Side-chain replacements in a minibinder against YbaB

The target is the DNA-binding protein YbaB from Pseudonocardiaceae.

Target sequence: MAHPFPVIGAGPDLREWRRMLLALRELSDTVTAAADSADGLITATVSARGELLDLWLDQRIYRRSDSARLAADITGTVREAACQARARVAAELDEMLRRTW

Starting binder sequence: MWEALEDVLEGLIILFENGPEKAEEIERKARSMVEDFASKYASSEEGRQALRILAKLLRKLIKSKTVSEEVKEIARSLLEIVEEALA

The two are predicted to dock like this:
Amino acid sequence: MAHPFPVIGAGPDLREWRRMLLALRELSDTVTAAADSADGLITATVSARGELLDLWLDQRIYRRSDSARLAADITGTVREAACQARARVAAELDEMLRRTW
Amino acid sequence: MWEALEDVLEGLIILFENGPEKAEEIERKARSMVEDFASKYASSEEGRQALRILAKLLRKLIKSKTVSEEVKEIARSLLEIVEEALA
Repeated sequence: MAHPFPVIGAGPDLREWRRMLLALRELSDTVTAAADSADGLITATVSARGELLDLWLDQRIYRRSDSARLAADITGTVREAACQARARVAAELDEMLRRTW
Repeated sequence: MWEALEDVLEGLIILFENGPEKAEEIERKARSMVEDFASKYASSEEGRQALRILAKLLRKLIKSKTVSEEVKEIARSLLEIVEEALA
């Protein structure tokens, strides 16, 4: 007996798409990365979703009088951490695809 | 950016599983989603990595033996968008 009506959709084959979607969500929720400023006085930790999770400042940073430069250094360190977090998601996805494709 | 890929994958799954009426309408909506994603993300290496993942998933769908030829034609159309953006 065969179904007389064709089914629009990718039943079993969309399982791989769903698996990838779930994996991407899990990685986005759990992956973080940290970056240090060039002088080592700032460490930022950012999630793969872009959330700043932690900002550490060395006590020596309070001796700086140039608040604009300090803000720029913090912003740059946060951006670097965010970039690293997204790159870690990409690396994990590439490994996953290598194993299954 | 990864959230954008999540949204595209989920949207395409919904269109292919619960899609409306006509294959032409499904294709139009799917193309719009992929074109928007590609235009926003093809200029960065991170975004290009996301596009490569989408391309691999589309190639897998095109090779499927359980998916209708209509869905495969749409997937080929989407793959063209992705490959052009990556060129």

All structures and binding outcomes described here are computed predictions, not measurements.

The first variant applies E6S, L9Y, I13Y and L61W to the starting template, and is predicted to render the binder far less potent at binding the target. Binder E6 lies against target L21 and L24 and forms salt bridges with target R25 and R49, while serine keeps no lasting contact. Binder L9, I13 and L61 surround target W17, but their aromatic replacements reach toward target L14 and the binder shifts. Lost charge pairing and crowding around W17 are both plausible causes. The template is unchanged.

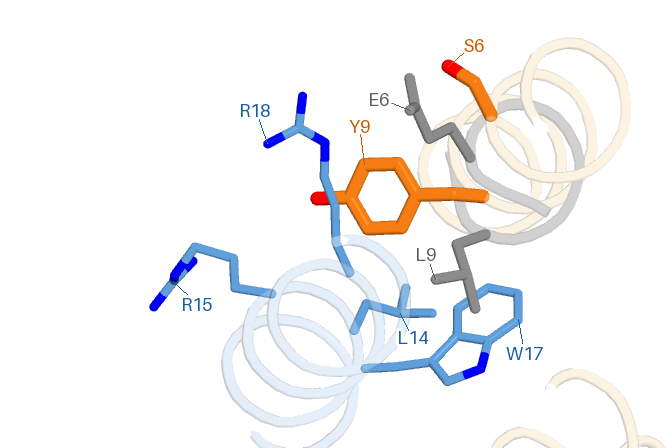
E6S and L9Y near target L14, R15, W17 and R18, with the old binder laid onto the new pose, old side chains in gray, new ones in orange and target residues in blue. Only one of the repeated predictions is pictured each time, with dashes for its possible hydrogen bonds; only those that persist from model to model count as bonds in the text.

The model suggests that E46D, L57I and T66S together raise affinity for the target. In binder helix 3, the shorter D46 keeps the salt bridge to target R86. Binder I57 stays against target W17 and W101, gives up target M20 and a backbone hydrogen bond to W17, and picks up target L97. In the binder's loop, S66 settles against target D13, which threonine only grazed. No replacement can be credited alone, and all three enter the template.

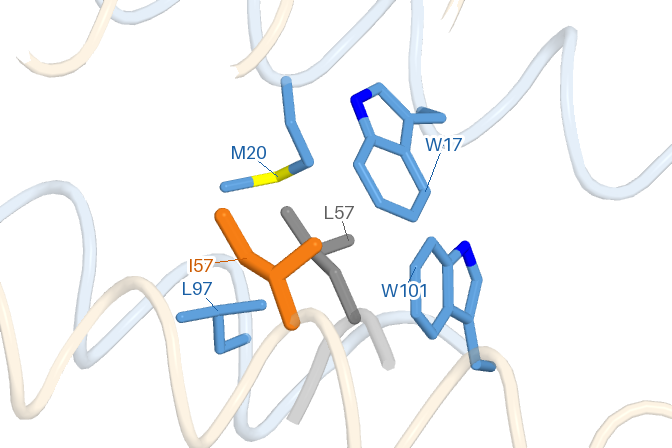
L57I among target W17, M20, L97 and W101.

The variant with E3D, E6F, F16Q and I53V is flagged for a large drop in predicted affinity. Binder F6 covers target L21, L24 and L93, but cannot pair with target R25 and R49 as glutamate does. Binder V53 holds target L93 while losing D94 and L97, and binder W2 and L5 come away from target L24. Binder D3 still pairs with target R49, and Q16 still meets target L14. Extra hydrophobic contact at position 6 apparently does not offset the losses, and the variant is set aside.

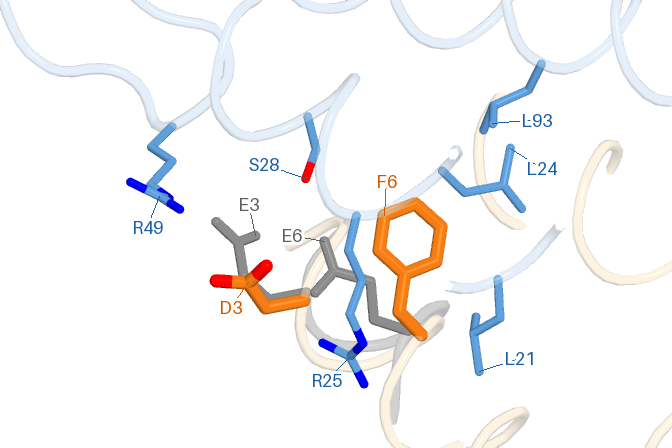
E6F and E3D with target L21, L24, R25, S28, R49 and L93.

Modeling suggests that, with I57E alone, the binder loses affinity for the target. Isoleucine sits among target W17, L97 and W101. Glutamate touches W17 and M20, loses L97 and W101, and brings a negative charge close to target E16. A new salt bridge from binder K60 to that E16 is not enough to compensate. The likely reason is that this hydrophobic site, with an acid nearby, accommodates a carboxylate poorly. The template keeps I57.

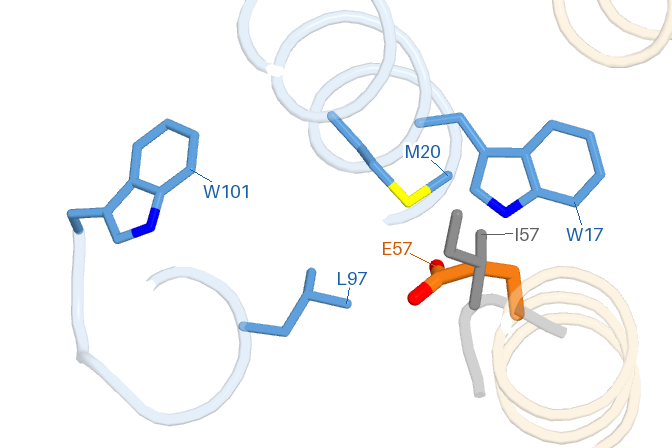
I57E among target W17, M20, L97 and W101.

The expected effect of S64Q on affinity is beneficial. Serine at this binder loop position has no persistent partner in the template, whereas the longer glutamine hydrogen-bonds to the backbone of target D13. Nearby, binder S66 gains a hydrogen bond to D13, and binder K60 gains one to the backbone of target R99. As the only replacement, S64Q accounts for the gain, probably because its reach helps anchor the loop. It is carried forward.

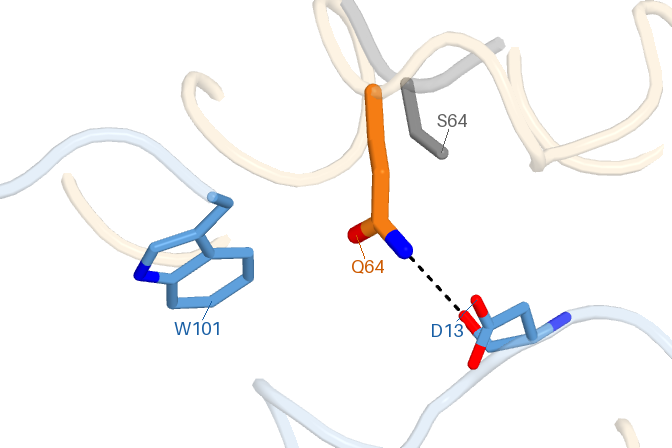
S64Q with target D13 and W101.

If E3W, E6W, L9Y and E73N are made, the binder is predicted to bind the target far worse. The model cannot place this variant reliably, so only the old contacts are informative. Binder E3 and E6 supply acids to the patch formed by target R25 and R49, and binder L9 fits against target W17 and L21. Large aromatic rings remove those charges and may not fit. Binder E73, in helix 4, has no stable contact to lose. The template stands.

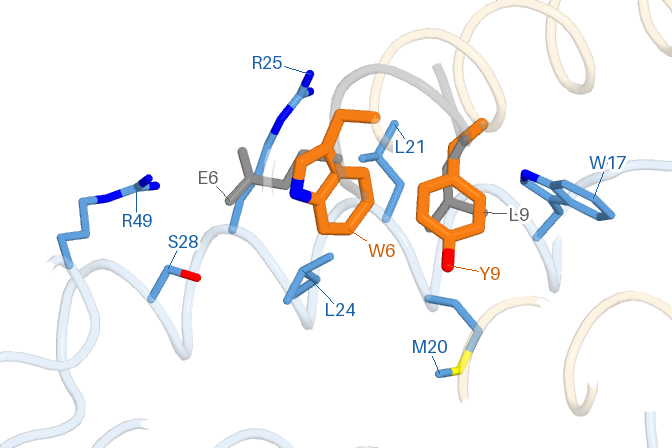
E6W and L9Y, with the variant laid onto the template's pose, beside target W17, M20, L21, L24, R25, S28 and R49.

Combining F16M, I26V, Q64R and S66T renders the binder far less potent in the prediction. Binder R64 forms salt bridges with target D13 and E16 in place of glutamine's backbone hydrogen bond, and T66 keeps a hydrogen bond to D13. Binder M16 moves from target P12 onto W17, while binder L12 loses W17. In binder helix 2, V26 lacks isoleucine's contact with target F5. The cause cannot be isolated, but new salt bridges evidently do not guarantee a gain. None of these replacements is kept.

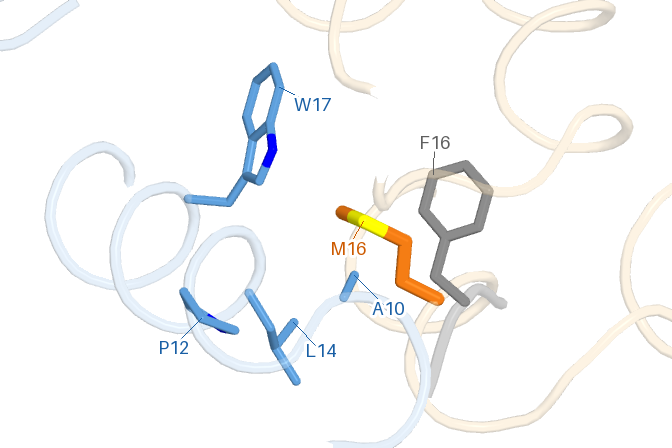
F16M with target A10, P12, L14 and W17.

The model suggests that W2L, E17Q, Q49R and V67I leave affinity higher than the template's. Binder L2 rests on target L24, R86 and V89, without tryptophan's reach to A90 and L93. Binder Q17 trades a salt bridge with target R18 for a hydrogen bond to the backbone of target P12. Binder R49 lies along target A87 as well as A90, and I67 contacts target P12 and D13, where valine only brushed D13. A closer fit to this target loop may contribute, though the replacements are not tested separately. All four join the template.

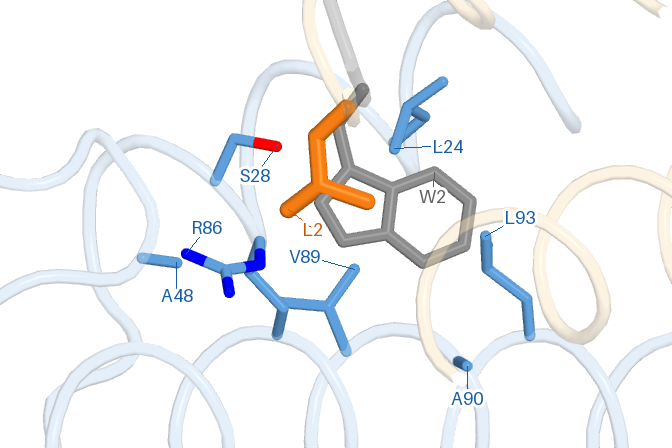
W2L with target L24, S28, A48, R86, V89, A90 and L93.

For E6Q, E10K, Q17N and I53V, predicted affinity is flagged as down. Binder Q6 keeps glutamate's packing but not its salt bridges, and K10 puts a positive charge beside target R25, formerly the partner of binder E10. The shorter binder N17 loses the hydrogen bond to target P12, V53 retains only target L97, and the pose moves. The result is consistent with the target's arginines needing acidic partners on binder helix 1. The template stays as it is.

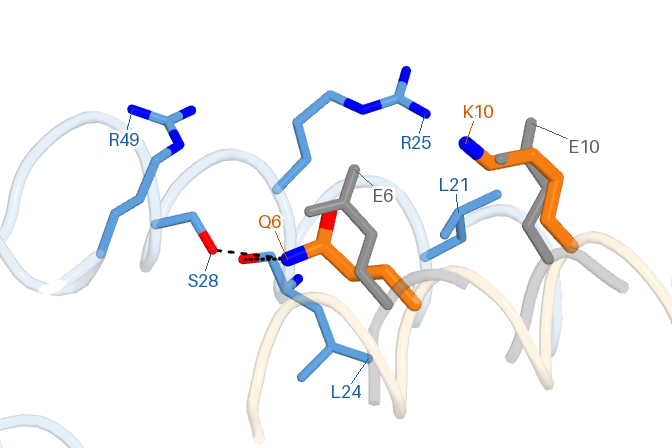
E6Q and E10K with target L21, L24, R25, S28 and R49.

Upon S32G, I53L and L61M, the modeled binder loses affinity. Binder L53 keeps target L93 and D94 but touches A90 instead of L97, while M61 meets target W17 as leucine does. Binder position 32 makes no sustained contact with either residue. These small differences explain little, although the loss of L97 could matter and glycine could destabilize binder helix 2. The variant is not adopted.

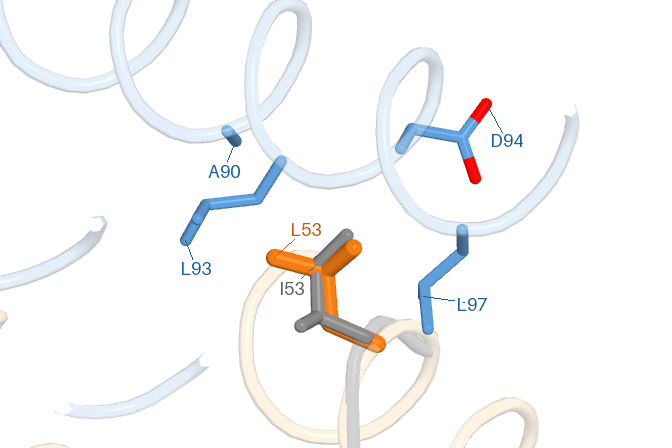
I53L with target A90, L93, D94 and L97.

The computed effect of L5V on affinity is detrimental. Leucine at this position in binder helix 1 rests on target L24, which the shorter valine scarcely reaches. The binder shifts, losing the contact of its L2 with target R86 and the hydrogen bonds from its L9 and Q17 to target W17 and P12. Leucine's length, and perhaps its greater preference for helices, seems to help seat the whole helix. L5 remains in the template.

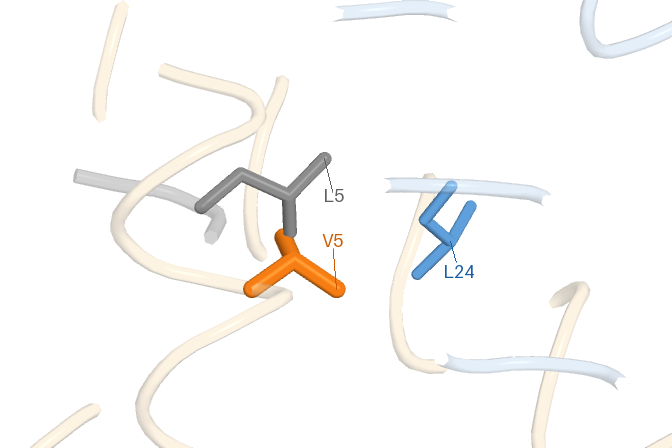
L5V beside target L24.

If L2H, L9D, E10Q and L12S are introduced, the binder is expected to bind much more weakly. No dependable arrangement of the complex emerges. In the template, binder L2 touches target L24 and V89, binder L9 and L12 lie against target W17, and binder E10 pairs with target R25. Making these leucines polar while neutralizing the acid probably strips helix 1 of much of its binding face. The template is retained.

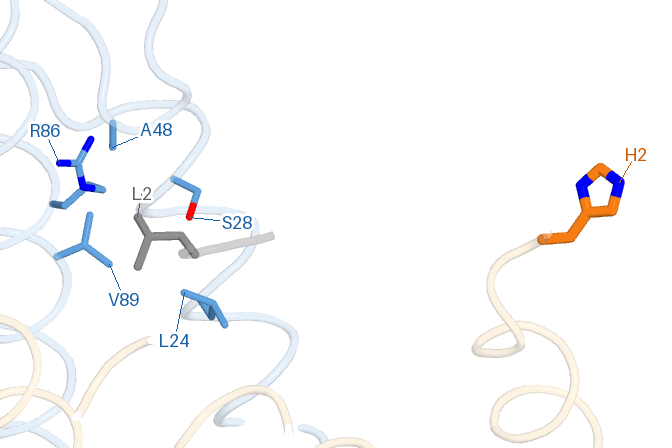
L2H, with the variant laid onto the template's pose, near target L24, S28, A48, R86 and V89.

Together, L5V, E45P and L61M render the binder far less potent, according to the model. Binder V5 and M61 still touch target L24 and W17, respectively, but the pose changes, pulling binder L2 off target L24 and R86 and binder E6 off target L21. Binder position 45 has no regular target partner before or after. The loss is larger than with L5V alone, which suggests an added cost from proline in helix 3, from methionine, or from both. Nothing is carried forward.

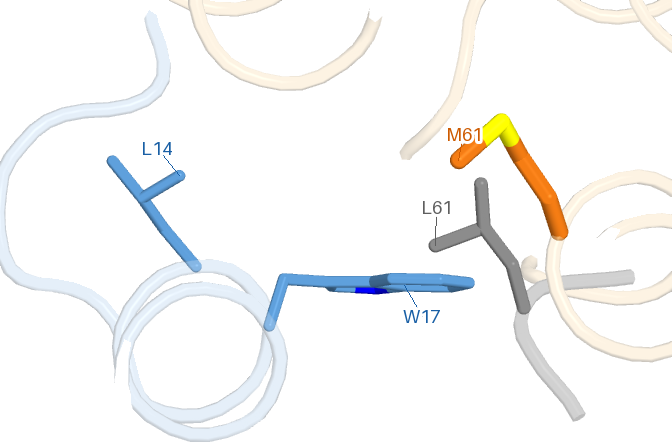
L61M with target L14 and W17.

The model suggests that E3Q, F16N, K56R and I57F leave affinity far lower than before. The variant's position on the target is too uncertain to read new contacts. Binder E3 and F16 are marginal to the template's interface, whereas binder K56 pairs with target D94 and I57 fits among target W17, L97 and W101. A phenyl ring might overfill that space, but the other replacements may share the blame. The template does not change.

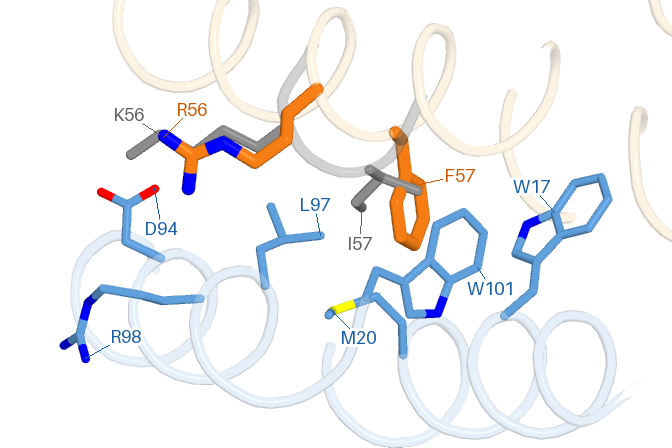
I57F and K56R with target W17, M20, D94, L97, R98 and W101.

The set L9E, Q17R, R49Y and Q64M is flagged for a steep fall in predicted affinity. Again the model settles on no trustworthy pose. Binder L9E puts a charge where leucine meets target W17 and L21, and methionine cannot reproduce the side-chain hydrogen bonds of binder Q64 to target D13 and W101. Binder Q17's bond to target P12 and binder R49's packing on target A87 and A90 are also at risk. The variant is dropped.

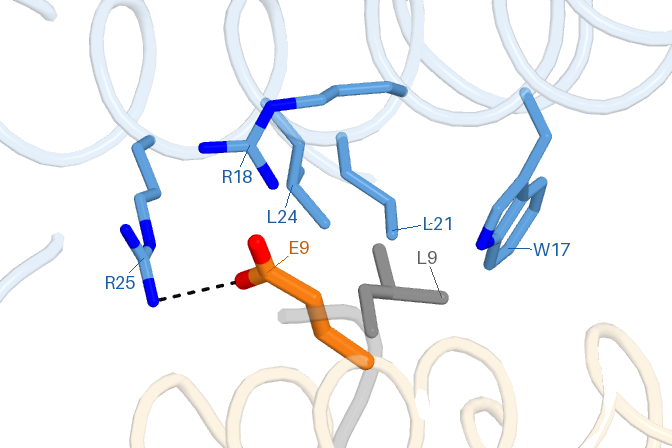
L9E with target W17, R18, L21, L24 and R25.

Modeling suggests that, with A23I, the binder retains about the same affinity. Neither alanine nor isoleucine at this position in binder helix 2 engages the target consistently, which fits the neutral result. Elsewhere, binder Q64 stops packing against target W101 at no evident cost. The template keeps A23.

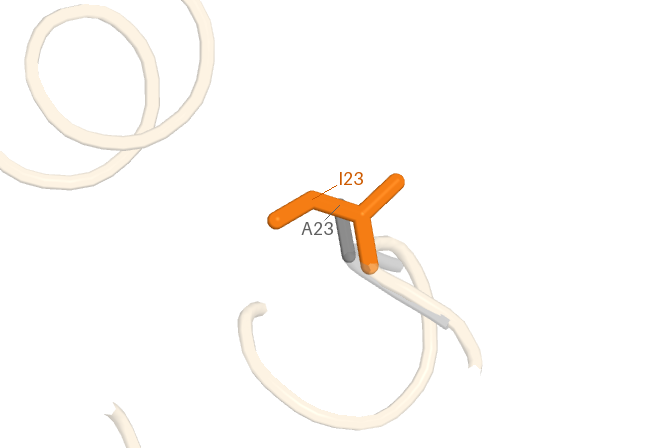
A23I, with no target residue near enough to be drawn.

The best design overall is the template carrying W2L, E17Q, E46D, Q49R, L57I, S64Q, T66S and V67I. It is predicted to bind far better than the starting binder, and its interface is modeled with confidence.

Final binder sequence: MLEALEDVLEGLIILFQNGPEKAEEIERKARSMVEDFASKYASSEDGRRALRILAKILRKLIKQKSISEEVKEIARSLLEIVEEALA

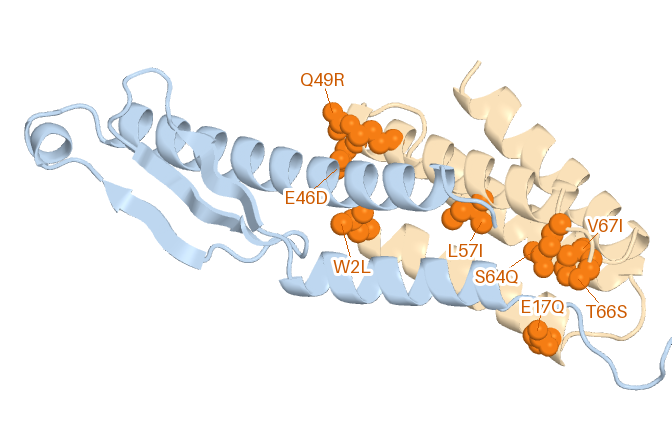
The whole final complex, with the target in pale blue, the binder in pale orange and side chains that differ from the start as orange spheres.

The predictions favor a binder that surrounds target W17 with aliphatic side chains, here L9, L12, I13, I57, L58 and L61. That hydrophobic face continues through binder L2 and L5 on target L24, and through binder I53 and I57 on the stretch formed by target L93, L97 and W101. Complementary charges border it: binder E6 and E10 face the patch of target R25 and R49, binder D46 pairs with target R86, and binder K56 with target D94. Along the target loop at P12 and D13, the favored binder residues are the neutral hydrogen-bonding Q17, Q64 and S66, with I67 for packing. Of the retained replacements, only S64Q is shown to help by itself.

The clearest things to avoid, each predicted from a single replacement, are an acid at binder position 57 and shortening binder L5 to valine. Evidence from combined replacements also argues against removing the acids at binder positions 6 and 10, putting charged or polar residues in place of the leucines around target W17, adding aromatic bulk at binder positions 9, 13, 57 or 61, and exchanging binder I53 or L61 even for similar hydrophobic side chains.